Student: The target is a DUF1273 domain-containing protein from Eubacteriales, or possibly one domain of it: MIQYTCCFSGHRSIEEIHLKSLKDNLQNEIISLIQQKMQYFICGGALGFDTLAAQTVIALKKLYSHIHLTLMLPCRDQDKYWKKCDQQVYQAILDQADKIRYISEYYYRGCMHKRNKLLVDSSCYCVCYLTKEKGGTAFTVNYARKKGLNIINLADRLT

The starting design is an 83-residue minibinder: MTLREEFEETSAVLDKIEAEKLPIIDALWDAMQALHRARTPGDEEIARAYLSVKDAYQDVEFAYYAIQNSQEIGRERVERAEQ

Co-folded model of the target and the binder:
């Protein structure tokens, strides 16, 4: 299972100038991974890169019906304080995911860290959008390096 | 200087930095809980404040975990070299 599983990690903000290139590169990379027999895609469900990754997998399920999206969520009400439009996008992603797993009922100290380690521990590939060496994305990618995952940083491919 | 001595010196500096982050993490967490309790439906200012403090909390919390990860890597290197 791990040998067929790819996780995603990226910043909650994406620079507008890079958005088109990032979306195209992400789609092409996921297709490449499907061709390398990846079947399971797991995502944290956050704003920004996570949302883009989840939406890309959902769209590709129309062409590759065997692939699977799992959302690994830190808590049930992750979107509680988000803008309504972002909550609506999030709900649409939840409705279309194949599996939803919650670390906790409520947000607590360390739940994000636990969720991020679980993403990596379940995977052999990490597709990421890492532009700054700080925060949860940097932790997750550095943890993935320690665990020997194949890491593909789409930030390295921006034009 | 030996690999163990190098690790022990670096680890002592990192322990101090790690300990300095704990009071900051506690203060940010407490601020988040206060903002959560103060929130009423439609209060956009409190909602934005909550999210801003949560971002800062997560940055310091993940810096704390990054120190622990670095020390574990260093400890594993020393243990391997001494076998």
């Amino acid at each position: 299972m791990i040998q067929y599983t790819c996780c995603f990690s990226g910043h909650r903000s994406i620079e507008e100038i890079h958005l088109k290139s990032l979306k195209d590169n992400l789609q092409n990379e996921i297709i490449s991974l499907i061709q390398q027999k990846m079947q399971y895609f797991i995502c944290g469900g956050a704003l920004g890169f996570d949302t883009l990754a989840a939406q890309t997998v959902i769209a590709l399920k129309k062409l590759y019906s065997h692939i699977h999206l799992t959302l690994m969520l830190p808590c049930r009400d992750q979107d509680k304080y988000w803008k309504k439009c972002d909550q609506q996008v999030y709900q649409a992603i939840l409705d279309q995911a194949d599996k939803i797993r919650y670390i906790s009922e409520y947000y607590y100290r360390g739940c994000m860290h636990k969720r991020n380690k679980l993403l990596v521990d379940s995977s052999c590939y990490c597709v990421c959008y890492l532009t700054k060496e700080k925060g949860g994305t940097a932790f997750t990618v550095n943890y993935a390096r320690k665990k020997g995952l194949n890491i593909i940083n789409l930030a390295d491919r921006l034009t | 200087m030996t690999l163990r001595e190098e690790f022990e010196e670096t680890s002592a500096v990192l322990d101090k930095i790690e300990a300095e982050k704990l009071p900051i993490i506690d203060a940010l967490w407490d601020a988040m809980q206060a903002l959560h309790r103060a929130r009423t439906p439609g209060d956009e200012e409190i909602a934005r404040a909550y999210l801003s403090v949560k971002d800062a909390y997560q940055d310091v919390e993940f810096a704390y975990y990054a120190i622990q990860n670095s020390q574990e890597i260093g400890r594993e290197r020393v243990e391997r070299a001494e076998q």

How does it sit on the target?

Tutor: All the structures and binding effects here come from computer prediction, not laboratory measurement. On the binder's first helix, D26 forms a salt bridge with target R109, and W29 lies against target Y107, Y108 and R109. Binder H36, R39, Y50 and L51 gather around target Y81. The second helix runs past target R12 and Y107, across M112, H113 and F139, and on to K146.

Student: On that second helix, D55 pairs with target R12, and F62 rests on target M112, H113, G135, G136 and F139. True or false: D55->A with F62->W changes predicted binding very little.

Tutor: False; predicted binding deteriorates sharply, and no reliable pose emerges. Alanine cannot keep the salt bridge, and tryptophan may be too bulky, but their effects can't be separated. The starting design remains the current lead.

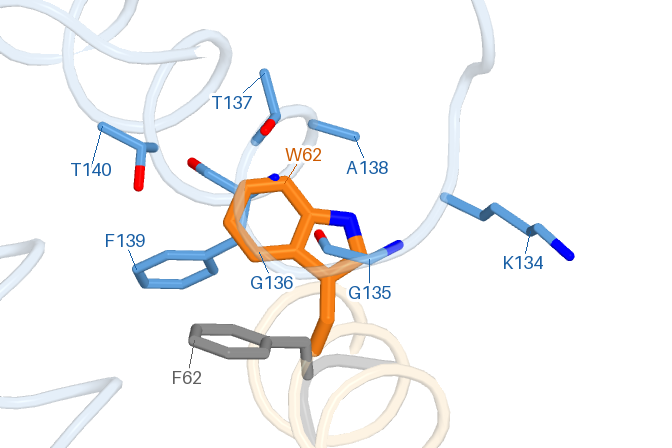
F62->W overlaid on the starting pose near target G135, G136 and F139, with the old side chain gray, the new one orange and target residues blue. These views use one predicted model apiece and draw its polar contacts as dashes; only those that persist from model to model count as bonds in the text.

Student: Farther along, binder N69 hydrogen-bonds to target K146. True or false: N69->L strengthens binding.

Tutor: False; modelled binding gets much weaker, and the binder's placement becomes uncertain. Losing the hydrogen bond may matter in this particular design, though there are no dependable contacts to judge by.

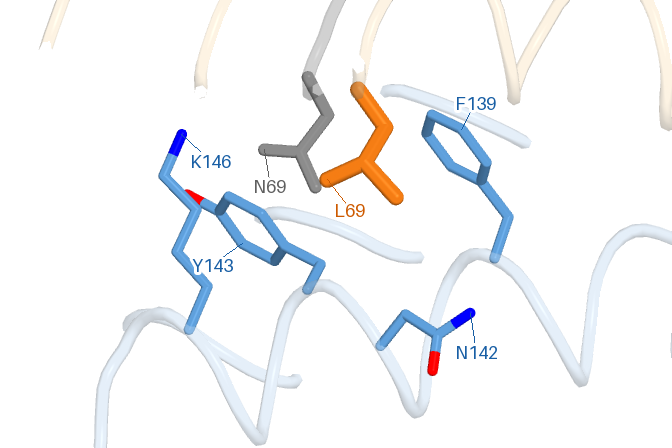
N69->L beside target F139, N142, Y143 and K146.

Student: Binder W29 covers target Y107 to R109, and binder F62 covers the patch around target M112 and F139. Would you expect W29->V with F62->T to help engagement?

Tutor: No, it should hinder engagement severely. No convincing pose is found. Two large rings give way to short, branched side chains, probably sacrificing buried surface on both helices.

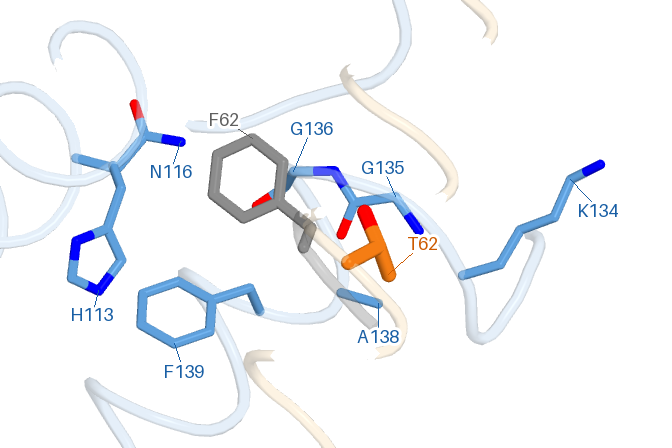
F62->T overlaid on the starting pose near target H113, G135, G136 and F139.

Student: In the binder's loop, R39 leans on target Y81, while A66 on the second helix grazes target F139. Is R39->Y with A66->G better, worse or the same for binding?

Tutor: Better, by prediction, and it becomes the current lead. Y39 reaches both target K80 and Y81, and binder A47 now meets Y81 too. G66 still only grazes F139. A fuller enclosure of Y81 is a plausible reason, although neither change appears alone.

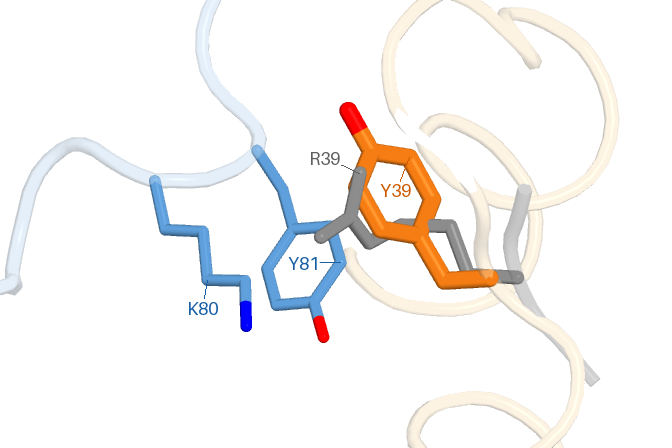
R39->Y beside target K80 and Y81.

Student: With binder Y39 on target K80 and Y81, and F62 on its patch around target M112, can I order Y39->L with F62->M without worrying about losing binding?

Tutor: No, binding is predicted to drop. L39 keeps Y81 but loses K80, while M62 touches the same residues as phenylalanine. Flat rings may fill these sites better, though either change could account for the loss.

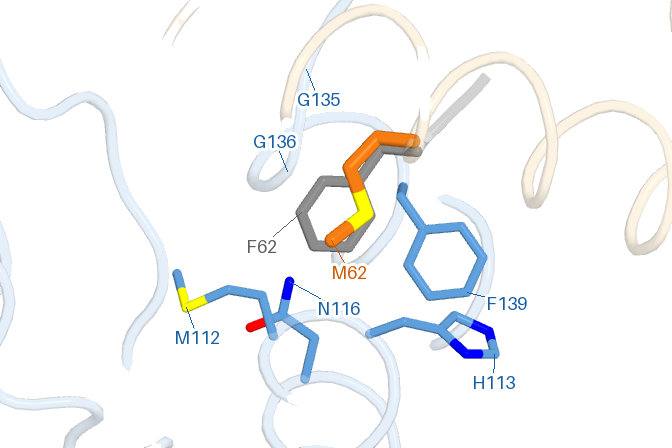
F62->M among target M112, H113, N116, G135, G136 and F139.

Student: E18 on the binder's first helix has no lasting target contact, and K54 on the second lies against target Y107. Say whether E18->A with K54->I hurts or helps.

Tutor: It helps predicted binding, so both changes join the current lead. I54 still lies against Y107, and A18 stays out of the interface. Removing a positive charge beside that ring may help, and alanine may steady the helix, but the contacts don't settle it.

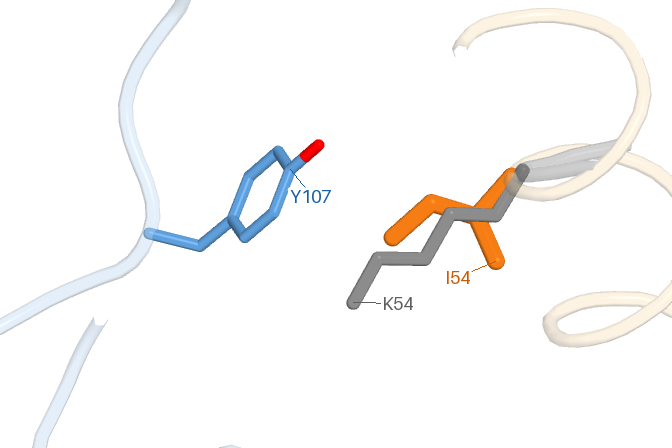
K54->I beside target Y107.

Student: Binder Y50, on the second helix, rests against target Y81. True or false: compared with the current lead, Y50->R changes binding very little.

Tutor: False; computed binding deteriorates. R50 still touches Y81, so the difference may lie in the quality of that contact, with a flexible, charged side chain replacing a rigid aromatic partner.

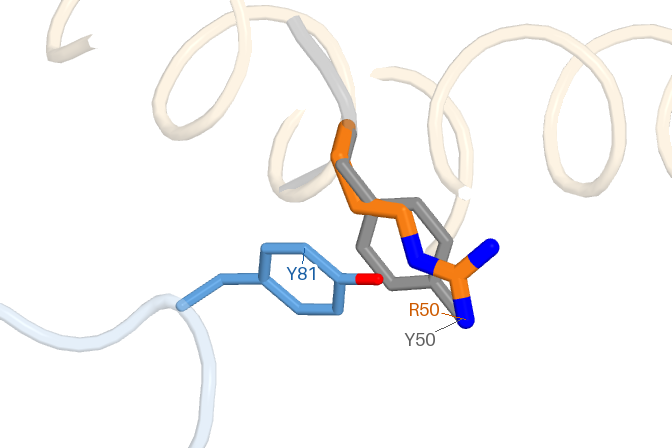
Y50->R beside target Y81.

Student: In the current lead, F62 contacts target M112, H113, N116, G135, G136 and F139. True or false: F62->N strengthens binding.

Tutor: False; predicted binding gets far weaker. N62 retains only G135, and a new contact between binder N69 and target F139 doesn't compensate. The target's glycines leave backbone exposed for a broad ring to cover, and asparagine is probably too small and polar for that.

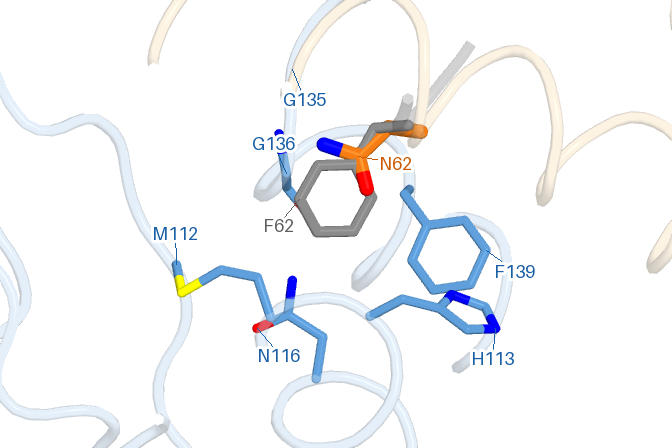
F62->N among target M112, H113, N116, G135, G136 and F139.

Student: Would you expect W29->H, at the binder position spanning target Y107, Y108 and R109, to help engagement?

Tutor: No, it is expected to hinder engagement badly. H29 holds no steady contact, and binder Q58 loses its hydrogen bond to target Y107, although binder Y65 picks up target G110. Histidine is aromatic, but apparently too small to span this loop.

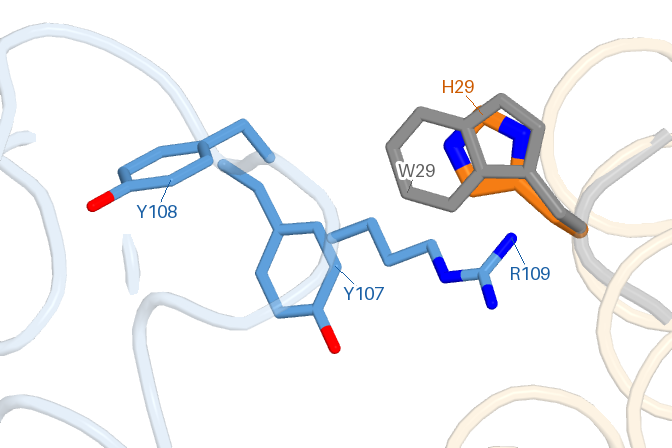
W29->H beside target Y107, Y108 and R109.

Student: Y57 on the binder's second helix only brushes target Y107, R109 and G110. Is the Y57->W variant better, worse or the same as the current lead?

Tutor: Far worse in the prediction. W57 presses on target Y108, R109 and M112, but target Y107 loses both its contact with binder M32 and its hydrogen bond to binder Q58. The larger ring seems to gain contacts at its neighbours' expense.

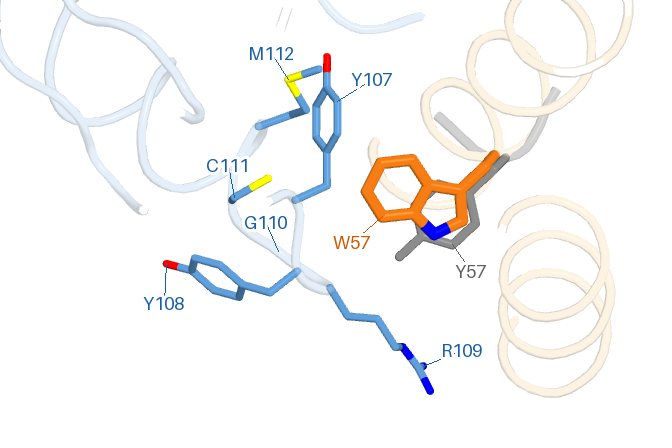
Y57->W beside the target stretch from Y107 to M112.

Student: Binder E61 hydrogen-bonds to the backbone of target G110, next to the residues under binder W29. Can I order W29->Q with E61->T without risking binding?

Tutor: No, predicted binding drops steeply, leaving no trustworthy pose. Glutamine lacks tryptophan's broad face, and threonine is probably too short to reach that backbone, so the target loop may lose both supports.

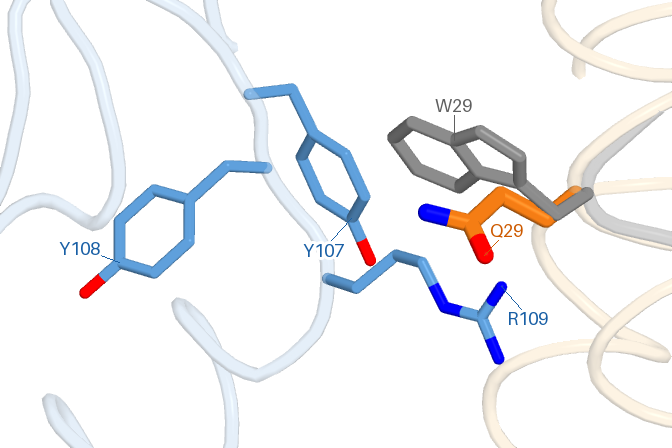
W29->Q overlaid on the current lead's pose near target Y107, Y108 and R109.

Student: Binder Q58 hydrogen-bonds to target R12 and Y107 and rests on M112. Say whether Q58->V hurts or helps.

Tutor: It hurts modelled binding. V58 makes only a glancing contact with Y107. Valine is shorter and its side chain cannot hydrogen-bond, which suggests this position needs both reach and a polar tip.

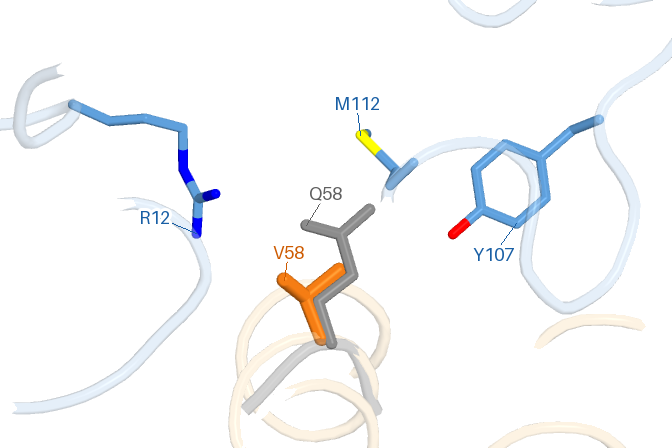
Q58->V among target R12, Y107 and M112.

Student: In the current lead, N69 only skims target F139, N142, Y143 and K146. True or false: N69->L changes binding very little here.

Tutor: False; predicted binding improves, and this variant becomes the current lead. L69 settles against those residues of the target helix, and binder E76 gains a salt bridge to K146, though binder F62 loses target N116. The same change fares very badly in the starting design, where N69 has a hydrogen bond to give up. Here it has none, which may let leucine's nonpolar packing pay off.

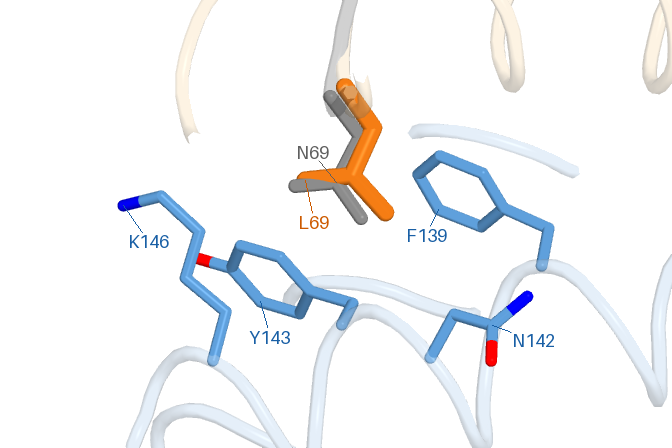
N69->L among target F139, N142, Y143 and K146.

Student: Binder D26 pairs with target R109, and binder L51 sits on target Y81 and W82. True or false: D26->G with L51->F strengthens binding.

Tutor: False; computed binding gets weaker. G26 hardly reaches R109, F51 keeps W82 but trades Y81 for target L47, and binder D59 loses a salt bridge to target K134. The missing charge pairs could explain it, as could the looser hold on Y81.

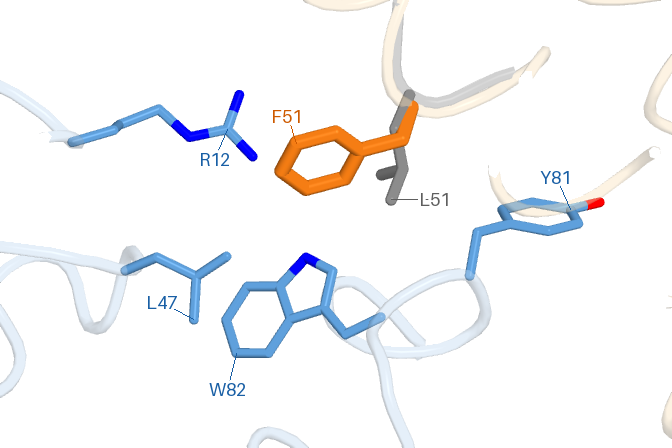
L51->F among target R12, L47, Y81 and W82.

Student: Binder I54 touches target Y107, and binder L69 touches target F139, N142, Y143 and K146. Would you expect I54->V with L69->I to help engagement?

Tutor: No, the prediction is that it hinders engagement. V54 scarcely meets Y107, and I69 keeps only F139 and Y143. Both remain nonpolar, so length and branching seem to matter at one or both positions.

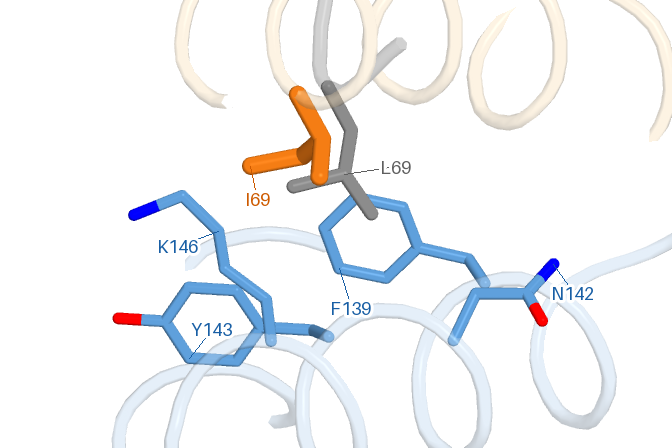
L69->I beside target F139, N142, Y143 and K146.

Student: Binder I54 and Q58 both meet target Y107, with Q58 also reaching target R12 and M112. Is I54->Q with Q58->E better, worse or the same?

Tutor: About the same in predicted binding, so the current lead stays. Q54 still lies on Y107. E58 keeps the Y107 hydrogen bond and the M112 contact, and forms a salt bridge with R12. Both changes may be tolerated, or one may offset the other.

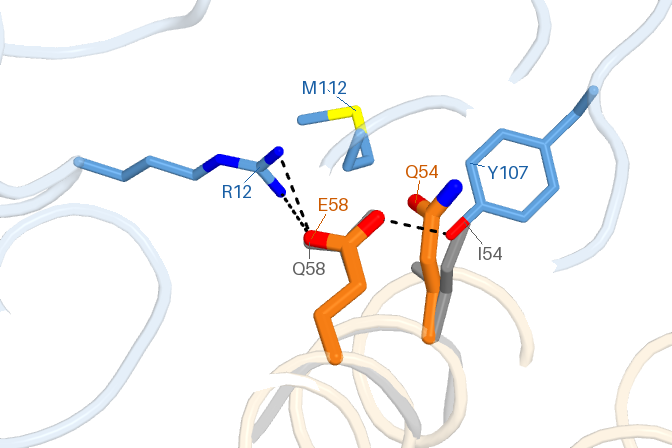
Q58->E and I54->Q beside target R12, Y107 and M112.

Student: Binder L69 lies along the target helix from F139 to K146, and binder E76 pairs with that lysine. Can I order L69->I with E76->R without worrying about losing binding?

Tutor: No, binding is expected to drop. I69 again loses N142 and K146, and R76 puts a positive charge near K146. Binder F62 regains target N116, but reduced packing, repulsion or both probably outweigh that.

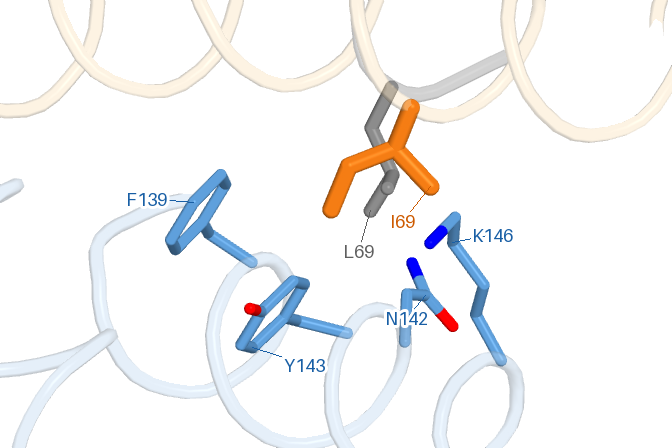
L69->I near target F139, N142, Y143 and K146.

Student: Which design ranks highest overall?

Tutor: The one carrying E18->A, R39->Y, K54->I, A66->G and N69->L. It ranks far above the start, with a confidently predicted interface: MTLREEFEETSAVLDKIAAEKLPIIDALWDAMQALHRAYTPGDEEIARAYLSVIDAYQDVEFAYYGIQLSQEIGRERVERAEQ

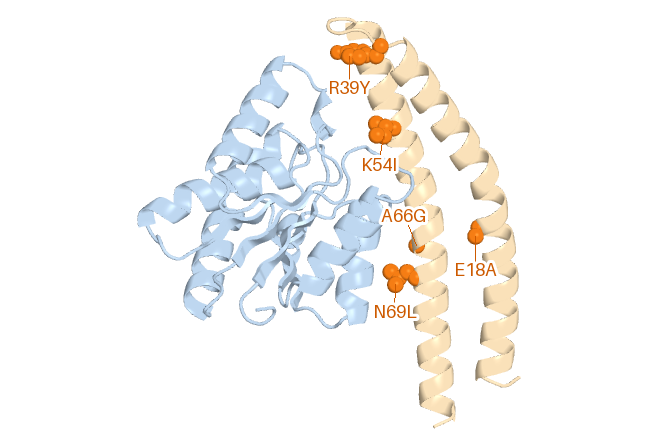
The final complex, with the target pale blue, the binder pale orange and side chains that differ from the start as orange spheres.

Student: So what does this target want from a binder?

Tutor: The predictions favor two aromatic anchors: binder W29 across the target's Y107 to R109 loop, and binder F62 over target M112, H113, G135, G136 and F139. They also favor surrounding target Y81 with binder Y50 and, less certainly, Y39 and L51.

Binder position 58 does best with a long, polar side chain that reaches target R12 and Y107. Isoleucine suits binder position 54, though glutamine serves alongside E58. Leucine suits binder position 69, but its benefit appears only with the other retained changes present. Acidic residues at binder positions 26, 55, 59 and 76 complement target R109, R12, K134 and K146, although no variant isolates those pairs.

The predictions argue against shrinking either anchor, crowding binder position 57 with tryptophan, putting arginine at 50 or valine at 58, and probably against bringing a positive charge close to target K146.